Scientist: A lysine on an exposed strand sits in the middle of this site, flanked by aromatic and acidic side chains. The target is a bacterial DUF2116 family Zn-ribbon domain-containing protein: MKNKCKICKKTIIGRSDKIFCSTYCKNYYHKHLRYATKKAAVEINGFLKRNYAILLELVGKNKTQRKVYRNLLANKNFRFKYHTHLQTNSKGKTYHYIYDLAWMPFSDDEILIIRKRNP

The binder is an antibody Fv, starting as: VH: EVQLVESGGGVVQPGGSLRLSCVASGFTDDNRRINWVRQAPGKGLEWVAFVRSDGSSRYYAESVRGRFTISRDDSKNTVFLQMDSLRPEDTAIYYCAKRPHNYENGYVDNALAHWGQGTLVTVSS VL: QSALTQPASVSGSPGQSITISCTGTTSDLGDNGLISWYQQHPGKAPKAIIFDGDERPSGISNRFSGSKFGNTASLTISGLQAEDEADYYCAAEGENSRWLFGGGTKVTVL

Here is the predicted structure of the unmutated complex.
């Protein structure tokens, strides 16, 4: 079993569950992990935020539901494949969530937008 | 002005057939998204049939499935309801109705805002 | 058969407010409850008075208002007038334009 520091590769002295030889190497690893993670996520997070803003504008502040033609979303450059999670209801309809908003194919050319309030 | 005009109603014996027409005028597009809704004497409204504007799908209430056929003639802005194997319970005023087409803002107005005057179908011996 | 339940009749005196309920299942109203309401006088075609739950078409009096809580939609008529005596229907548009109508409510002005 090799107990070498994940950063500097020096032999680790101490507990067998240690991954780093020092606080410096530990902090270096986690800082770069956070930075790499942020860099990898920035583009997709941008798509999600833009999609959310589009849905928020369309449903408006006074309603929890709104039906729109699919072309309205397409013309606003909505990115249909980017969502935070999916939920399927008992009738087999899949809601595509972006945080607390969702869209669902209502018919071939129509989309239902919902706002989830008070889950 | 948007207008929907039904025709083709009449009196027929059980087991007979009738063909209803709905002519749409005053629409700039999508005149072919017509619903049939019926109302038996002294009863409420019952949705009957719809055909999509692309012609690819037709939808029916269970009470008429297999007996009624909706179709359309795109060249004449006309939707038809072919009613076969008619029964006394099919006796009703038949309306055609449609939603407004509000393409410019992209929002769907979820109401049947346009109705015809209705055409009476009586099925009795 | 109707998937939406309405009372058979409601009555009120001129100037009063009345409310008509429309109750459905979660799949009919709870998930996509874009409700419309229709007024029908005897011998006439139905006329849309509320769409999208609470919106009024042009020319419809603000005495008519709609709301929805859970699986129940409501139509309220305030300042009741003689010409409000009619049959009233709620409806929901399902997928593929399958309109579901309530059974209708006869409003009587006393």
């Amino acid at each position: 079993m090799k107990n070498k520091c994940k950063i500097c590769k020096k032999t680790i002295i101490g507990r067998s569950d240690k991954i780093f030889c020092s606080t410096y190497c530990k902090n270096y690893y986690h800082k770069h992990l956070r930075y790499a993670t942020k860099k990898a996520a920035v583009e997709i997070n941008g798509f999600l935020k833009r999609n959310y803003a589009i849905l928020l504008e369309l449903v408006g502040k006074n309603k929890t539901q709104r039906k729109v033609y699919r072309n309205l979303l397409a013309n606003k450059n909505f990115r249909f494949k980017y969502h935070t999670h999916l939920q399927t209801n008992s009738k087999g309809k899949t809601y595509h969530y972006i945080y607390d908003l969702a869209w669902m194919p209502f018919s071939d050319d129509e989309i239902l937008i919902i706002r989830k309030r008070n889950p | 002005e948007v207008q929907l005009v039904e025709s083709g109603g009449g009196v027929v014996q059980p087991g007979g057939s009738l063909r209803l027409s709905c002519v749409a005028s005053g629409f700039t597009d999508d005149n072919r998204r017509i619903n049939w809704v019926r109302q038996a004497p002294g009863k409420g409204l019952e949705w009957v049939a719809f055909v999509r504007s692309d012609g690819s799908s037709r939808y029916y209430a269970e009470s008429v499935r297999g007996r009624f056929t909706i179709s359309r003639d795109d060249s004449k802005n006309t939707v038809f309801l072919q009613m076969d194997s008619l029964r006394p319970e099919d006796t009703a005023i038949y309306y055609c109705a449609k939603r407004p087409h509000n393409y410019e803002n992209g929002y769907v107005d979820n109401a049947l805002a346009h109705w015809g005057q209705g055409t009476l179908v009586t099925v009795s011996s | 058969q109707s998937a939406l339940t309405q009372p058979a009749s409601v009555s009120g005196s001129p100037g009063q407010s009345i409310t008509i309920s429309c109750t459905g299942t979660t799949s009919d109203l709870g998930d996509n409850g874009l409700i419309s309401w229709y007024q029908q006088h005897p011998g006439k075609a139905p006329k849309a008075i509320i769409f999208d739950g609470d919106e009024r078409p042009s020319g419809i009096s603000n005495r008519f208002s709609g709301s929805k809580f859970g699986n129940t939609a409501s139509l309220t008529i305030s300042g009741l007038q003689a010409e409000d005596e009619a049959d009233y229907y709620c409806a929901a548009e399902g997928e593929n334009s399958r309109w579901l109508f309530g059974g209708g409510t006869k409003v009587t002005v006393l």

Colleague: That lysine is Lys67. Numbering runs sequentially along each chain; HC and LC mark the binder's heavy and light chains, and unmarked residues are the target's. All structures and binding outcomes here are computed, with no experiment behind them.

Scientist: What happens with HC G106N/V108T and LC S27G?

Colleague: This mutant is predicted to weaken binding sharply, and has no reliable pose. Originally, HC Gly106 and HC Val108 in CDR-H3 pair backbone to backbone with Tyr69 and Lys67, while LC Ser27 hydrogen-bonds to Lys91. Disturbing that pairing may be costly, but no swap is isolated.

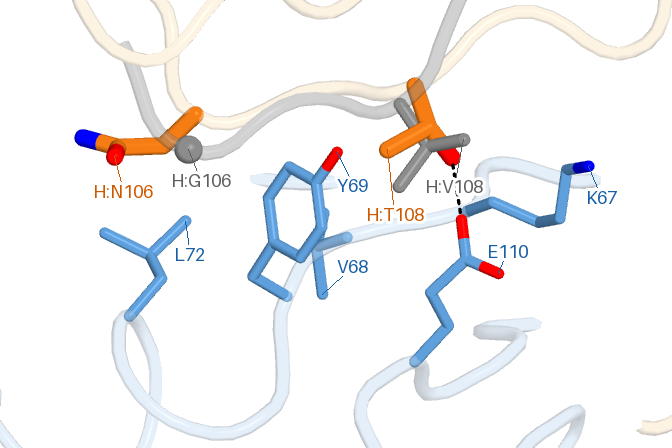
HC V108T/G106N near Lys67, Val68 and Tyr69, with old side chains gray, new ones orange and target residues blue. Each close-up shows one of several predicted models, with close polar atoms joined by dashes; the description keeps to bonds found in a majority of the models.

Scientist: And LC G30P/D31A, in CDR-L1?

Colleague: It ranks far lower than the start, again without a dependable pose. LC Gly30 grazes Gln65, and the LC Asp31 backbone bonds to it. Proline could distort the loop presenting that backbone.

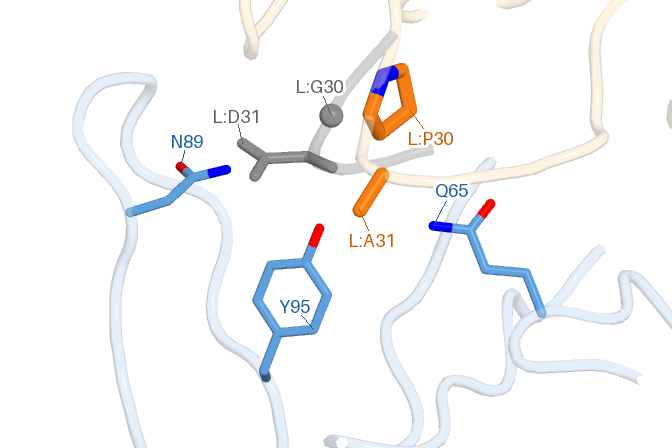
LC G30P/D31A laid onto the earlier pose, near Gln65, Asn89 and Tyr95.

Scientist: How about HC R99K with LC G94Q?

Colleague: That pair is predicted to strengthen binding and becomes the best design so far. HC Lys99 keeps arginine's salt bridge to Glu110. In CDR-L3, LC Gln94 hydrogen-bonds to Lys91, where glycine only brushed Phe106, and LC Glu95 switches its salt bridge from Lys93 to Lys91. Engaging Lys91 may help, though the swaps share the credit.

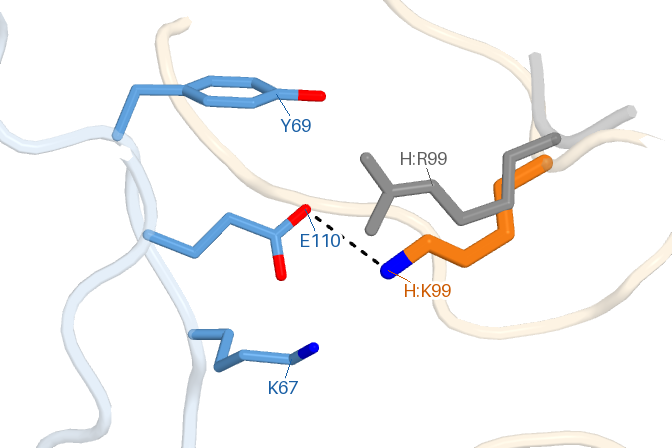
HC R99K beside Lys67, Tyr69 and Glu110.

Scientist: Building on that, LC L34F/E93Y?

Colleague: The mutant ranks lower. LC Phe34 spreads across Gln65, Arg66, Lys67 and Leu112, where leucine rested on Lys67 and Phe106. LC Tyr93 hydrogen-bonds to Glu110 but gives up glutamate's salt bridge to Lys67, perhaps leaving that charge poorly compensated.

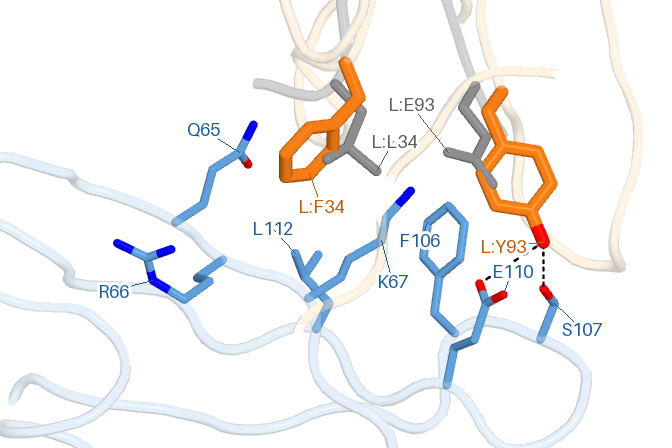
LC L34F/E93Y around Lys67, Phe106, Glu110 and Leu112.

Scientist: What if LC L34F comes with HC G106P?

Colleague: Together they are predicted to diminish binding. LC Phe34 packs as in the previous mutant. HC Pro106 leans on Leu72, but the backbone bond to Tyr69 disappears, as might be expected of a residue with no amide hydrogen.

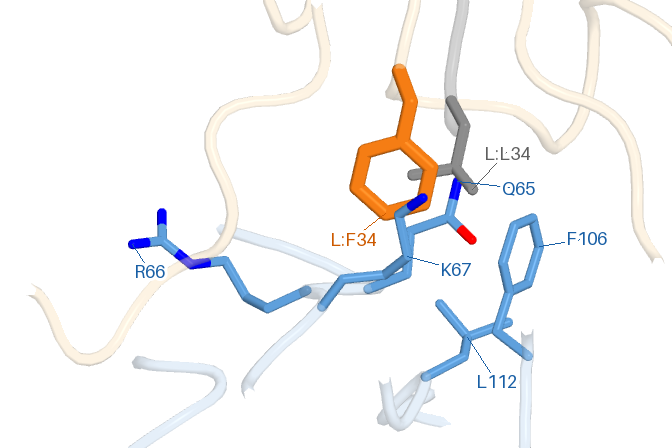
LC L34F against Gln65, Arg66, Lys67 and Leu112.

Scientist: And HC G106P with LC N32D?

Colleague: This also ranks below the best design so far. Proline again trades the Tyr69 bond for Leu72 packing. LC Asn32 only skims Gln65, and the aspartate adds just faint contacts, including Phe106 and Leu112, with no salt bridge.

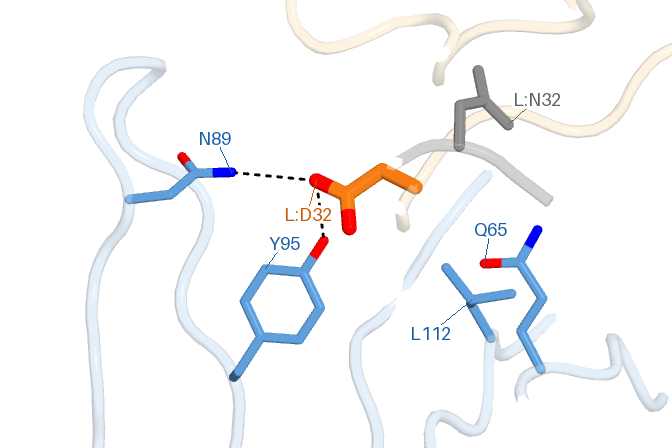
LC N32D near Gln65, Asn89, Tyr95 and Leu112.

Scientist: What about HC G106P with LC E93Y?

Colleague: Binding is predicted to weaken. The tyrosine bonds to Glu110, but both the Lys67 salt bridge and the Tyr69 backbone bond go. Proline is common to three lower-ranking mutants, which makes it a suspect, although it never appears alone.

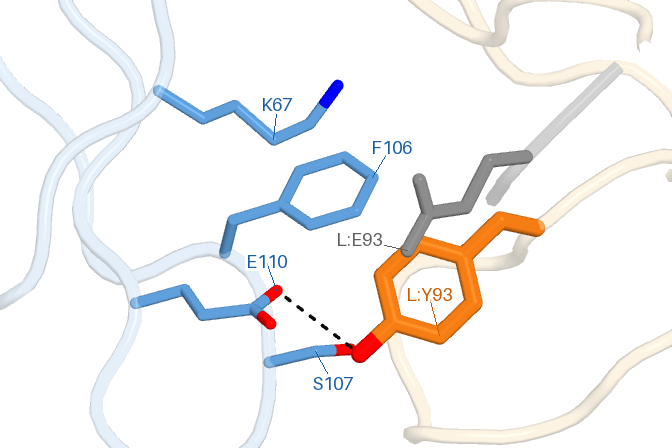
LC E93Y among Lys67, Phe106, Ser107 and Glu110.

Scientist: How does HC V108I with LC Q94G fare?

Colleague: It ranks much lower, with no trustworthy pose. HC Val108 nestles among Lys67, Val68, Tyr69 and Glu110, where an extra carbon might crowd it. Restoring glycine also removes the glutamine that bonds to Lys91, so either swap could matter.

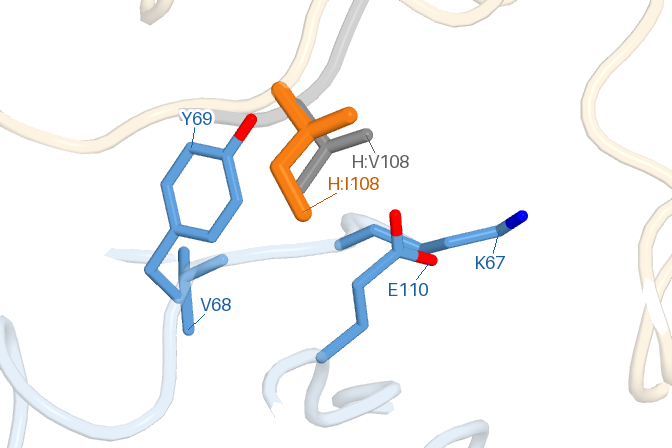
HC V108I beside Lys67, Val68, Tyr69 and Glu110.

Scientist: And HC H101Y/A111I, both in CDR-H3?

Colleague: They are predicted to boost binding, giving a new best design so far. HC Tyr101 packs against Tyr69 as histidine did, but without its hydrogen bond. Neither residue at HC 111 touches the target steadily. The contacts don't explain the gain; better ring packing or a steadier loop is possible.

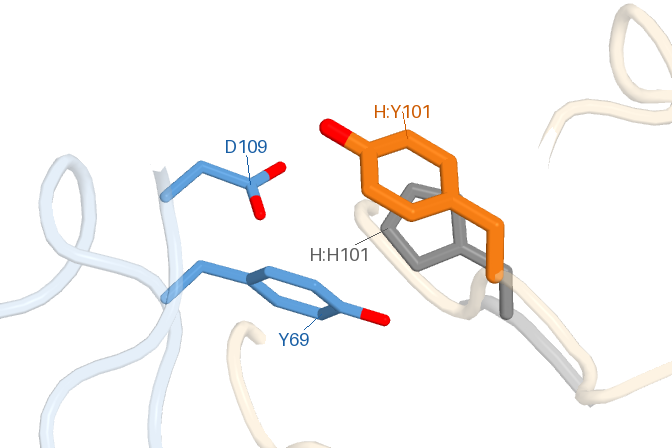
HC H101Y near Tyr69 and Asp109.

Scientist: What does HC G106E/V108I do?

Colleague: It is predicted to weaken binding greatly. Isoleucine preserves valine's backbone bond and packing partners, so it can fit here. The glutamate loses glycine's Tyr69 bond and hovers by Leu58, Val68, Leu72 and Lys76. That mostly greasy patch probably suits a carboxylate poorly.

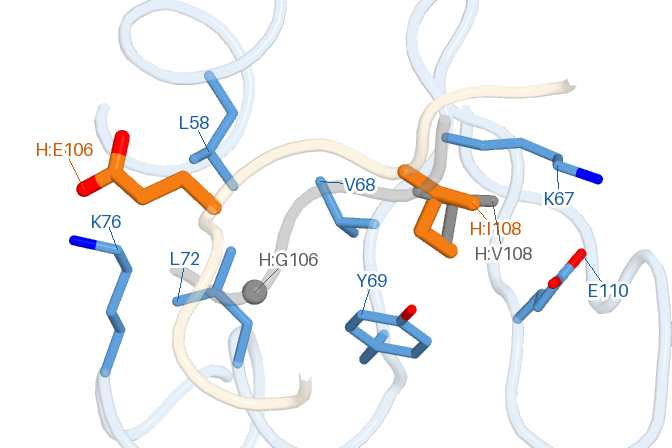
HC G106E/V108I near Leu58, Lys67, Tyr69 and Leu72.

Scientist: And HC Y103R with LC D31E?

Colleague: The ranking is essentially unchanged, and neither swap is kept. HC 103 has no lasting target contact either way. LC Glu31 reproduces aspartate's backbone bond to Gln65 and salt bridge to Lys116, so either acid seems to serve.

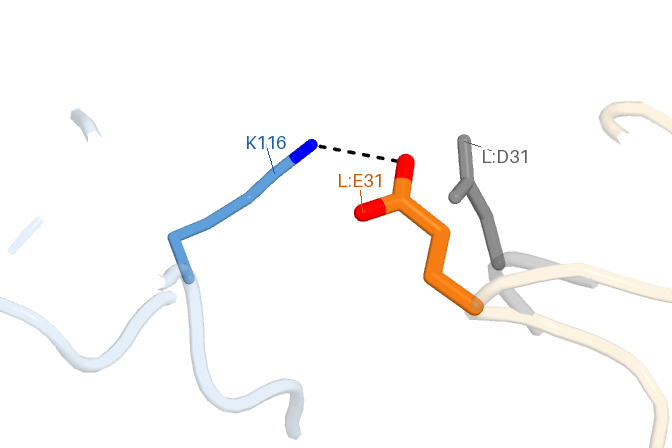
LC D31E near Lys116, with the old binder laid onto the new pose.

Scientist: What about HC N110S with LC N32D/E93Y?

Colleague: This mutant ranks higher and takes over as the best design so far. HC Ser110 keeps asparagine's hydrogen bond to Lys67 with less bulk. LC Asp32 exchanges asparagine's Tyr95 bond for a Lys67 salt bridge, a backbone bond to Gln65 and packing on Phe106 and Leu112. LC Tyr93 stays against Phe106 and bonds to Ser107 and Glu110.

Scientist: Why would those LC swaps behave differently here?

Colleague: Plausibly they complement each other. Aspartate takes over Lys67, freeing LC 93 to shed an acid that sat uncomfortably near Glu110. Earlier mutants carry only one of the two, alongside other swaps. The serine may contribute too.

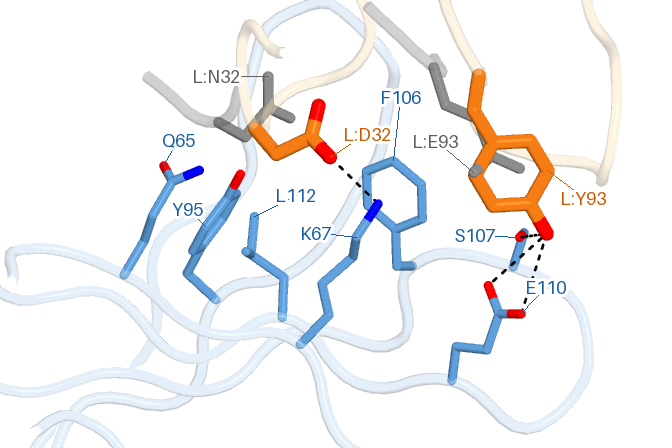
LC N32D/E93Y around Gln65, Lys67, Phe106 and Glu110.

Scientist: From there, HC P100A/Y101W?

Colleague: Predicted binding diminishes. The HC Pro100 backbone bonds to Tyr69, whereas alanine hardly reaches it, and tryptophan packs on Tyr69 just as tyrosine does. HC Ser53 also loses its bonds to Asp108. Proline may be holding the loop in shape.

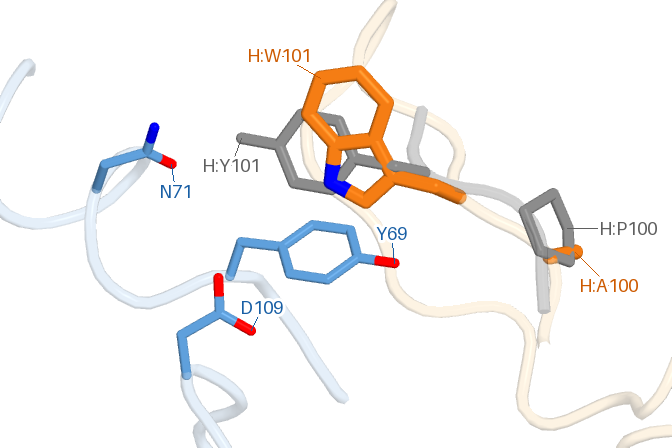
HC P100A/Y101W near Tyr69, Asn71 and Asp109.

Scientist: And HC S110K with LC D32G/Y93E?

Colleague: It ranks far lower, and no credible pose emerges. The swaps remove the aspartate paired with Lys67, put lysine in place of the serine that bonds to it, and return an acid to Glu110's neighborhood. Charge repulsion is a reasonable guess.

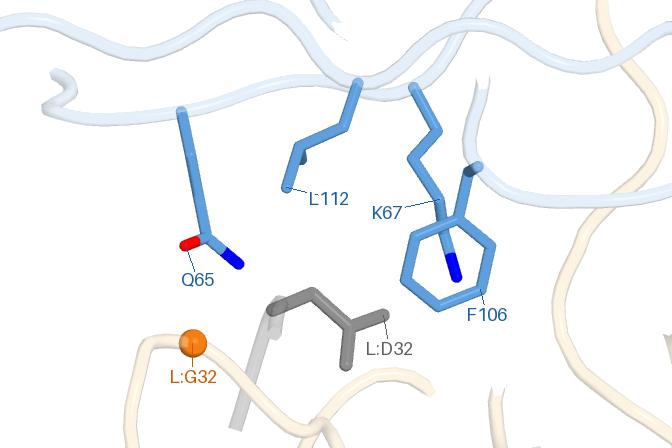
LC D32G laid onto the earlier pose, near Gln65, Lys67, Phe106 and Leu112.

Scientist: How about HC S53D with LC G53N/S97N?

Colleague: These are predicted to diminish binding substantially. LC Asn97 turns faint contacts into hydrogen bonds with Ser107 and Asp108, and LC Asn53 newly grazes Gln65. But HC Asp53 loses serine's bonds to Asp108, possibly through repulsion, and HC Arg33 and HC Phe50 let go of it too.

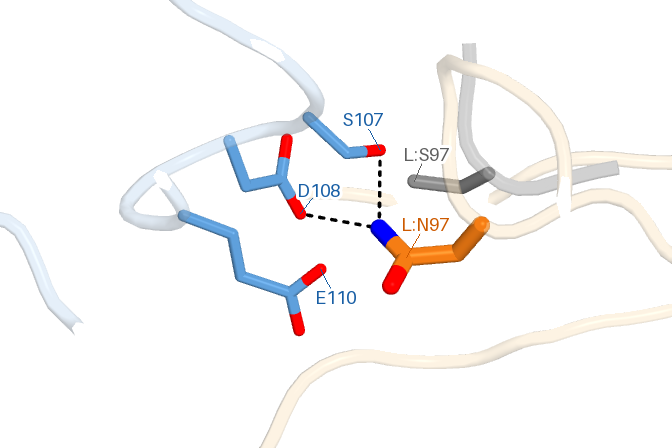
LC S97N beside Ser107, Asp108 and Glu110.

Scientist: And HC N102V with LC Q94L?

Colleague: That mutant ranks much lower. Valine loses asparagine's slight contact with Tyr69, while leucine brushes Phe106 but no longer Ser107. Such marginal contacts hardly explain the drop, though CDR-H2 also loosens its hold on Asp108, suggesting an indirect shift.

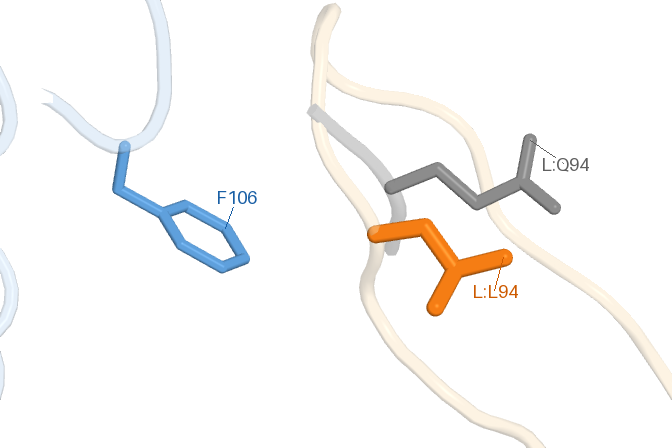
LC Q94L near Phe106.

Scientist: So which design comes out on top?

Colleague: The one carrying HC R99K/H101Y/N110S/A111I and LC N32D/E93Y/G94Q. It ranks far above the start, with a confidently predicted interface: VH: EVQLVESGGGVVQPGGSLRLSCVASGFTDDNRRINWVRQAPGKGLEWVAFVRSDGSSRYYAESVRGRFTISRDDSKNTVFLQMDSLRPEDTAIYYCAKKPYNYENGYVDSILAHWGQGTLVTVSS VL: QSALTQPASVSGSPGQSITISCTGTTSDLGDDGLISWYQQHPGKAPKAIIFDGDERPSGISNRFSGSKFGNTASLTISGLQAEDEADYYCAAYQENSRWLFGGGTKVTVL

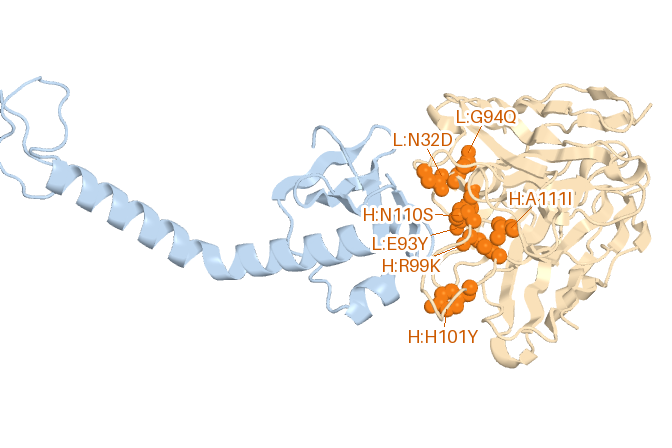
The final complex, target pale blue and binder pale orange, with side chains that differ from the start as orange spheres.

Scientist: What does this target want from a binder?

Colleague: The predictions favor CDR-H3 pairing with the backbone of Lys67 and Tyr69, using glycine at HC 106 and valine at HC 108. Tyrosine at HC 107 covers Leu58, Val68 and Leu72, while proline and tyrosine at HC 100 and 101 hold Tyr69. Lys67 suits an acid at LC 32 and a small polar residue at HC 110, together with tyrosine at LC 93 against Phe106 and Glu110. The acidic stretch from Asp108 to Glu110 takes HC Arg33, HC Arg52, HC Ser53 and HC Lys99, and Lys91 takes acids at LC 31 and 95.

Since the swaps come in groups, the warnings are tentative. The predictions disfavor replacing HC Gly106, leaving Lys67 without an acidic partner, placing like charges beside Lys67 or Asp108, and loosening the CDR-H2 hold on Asp108.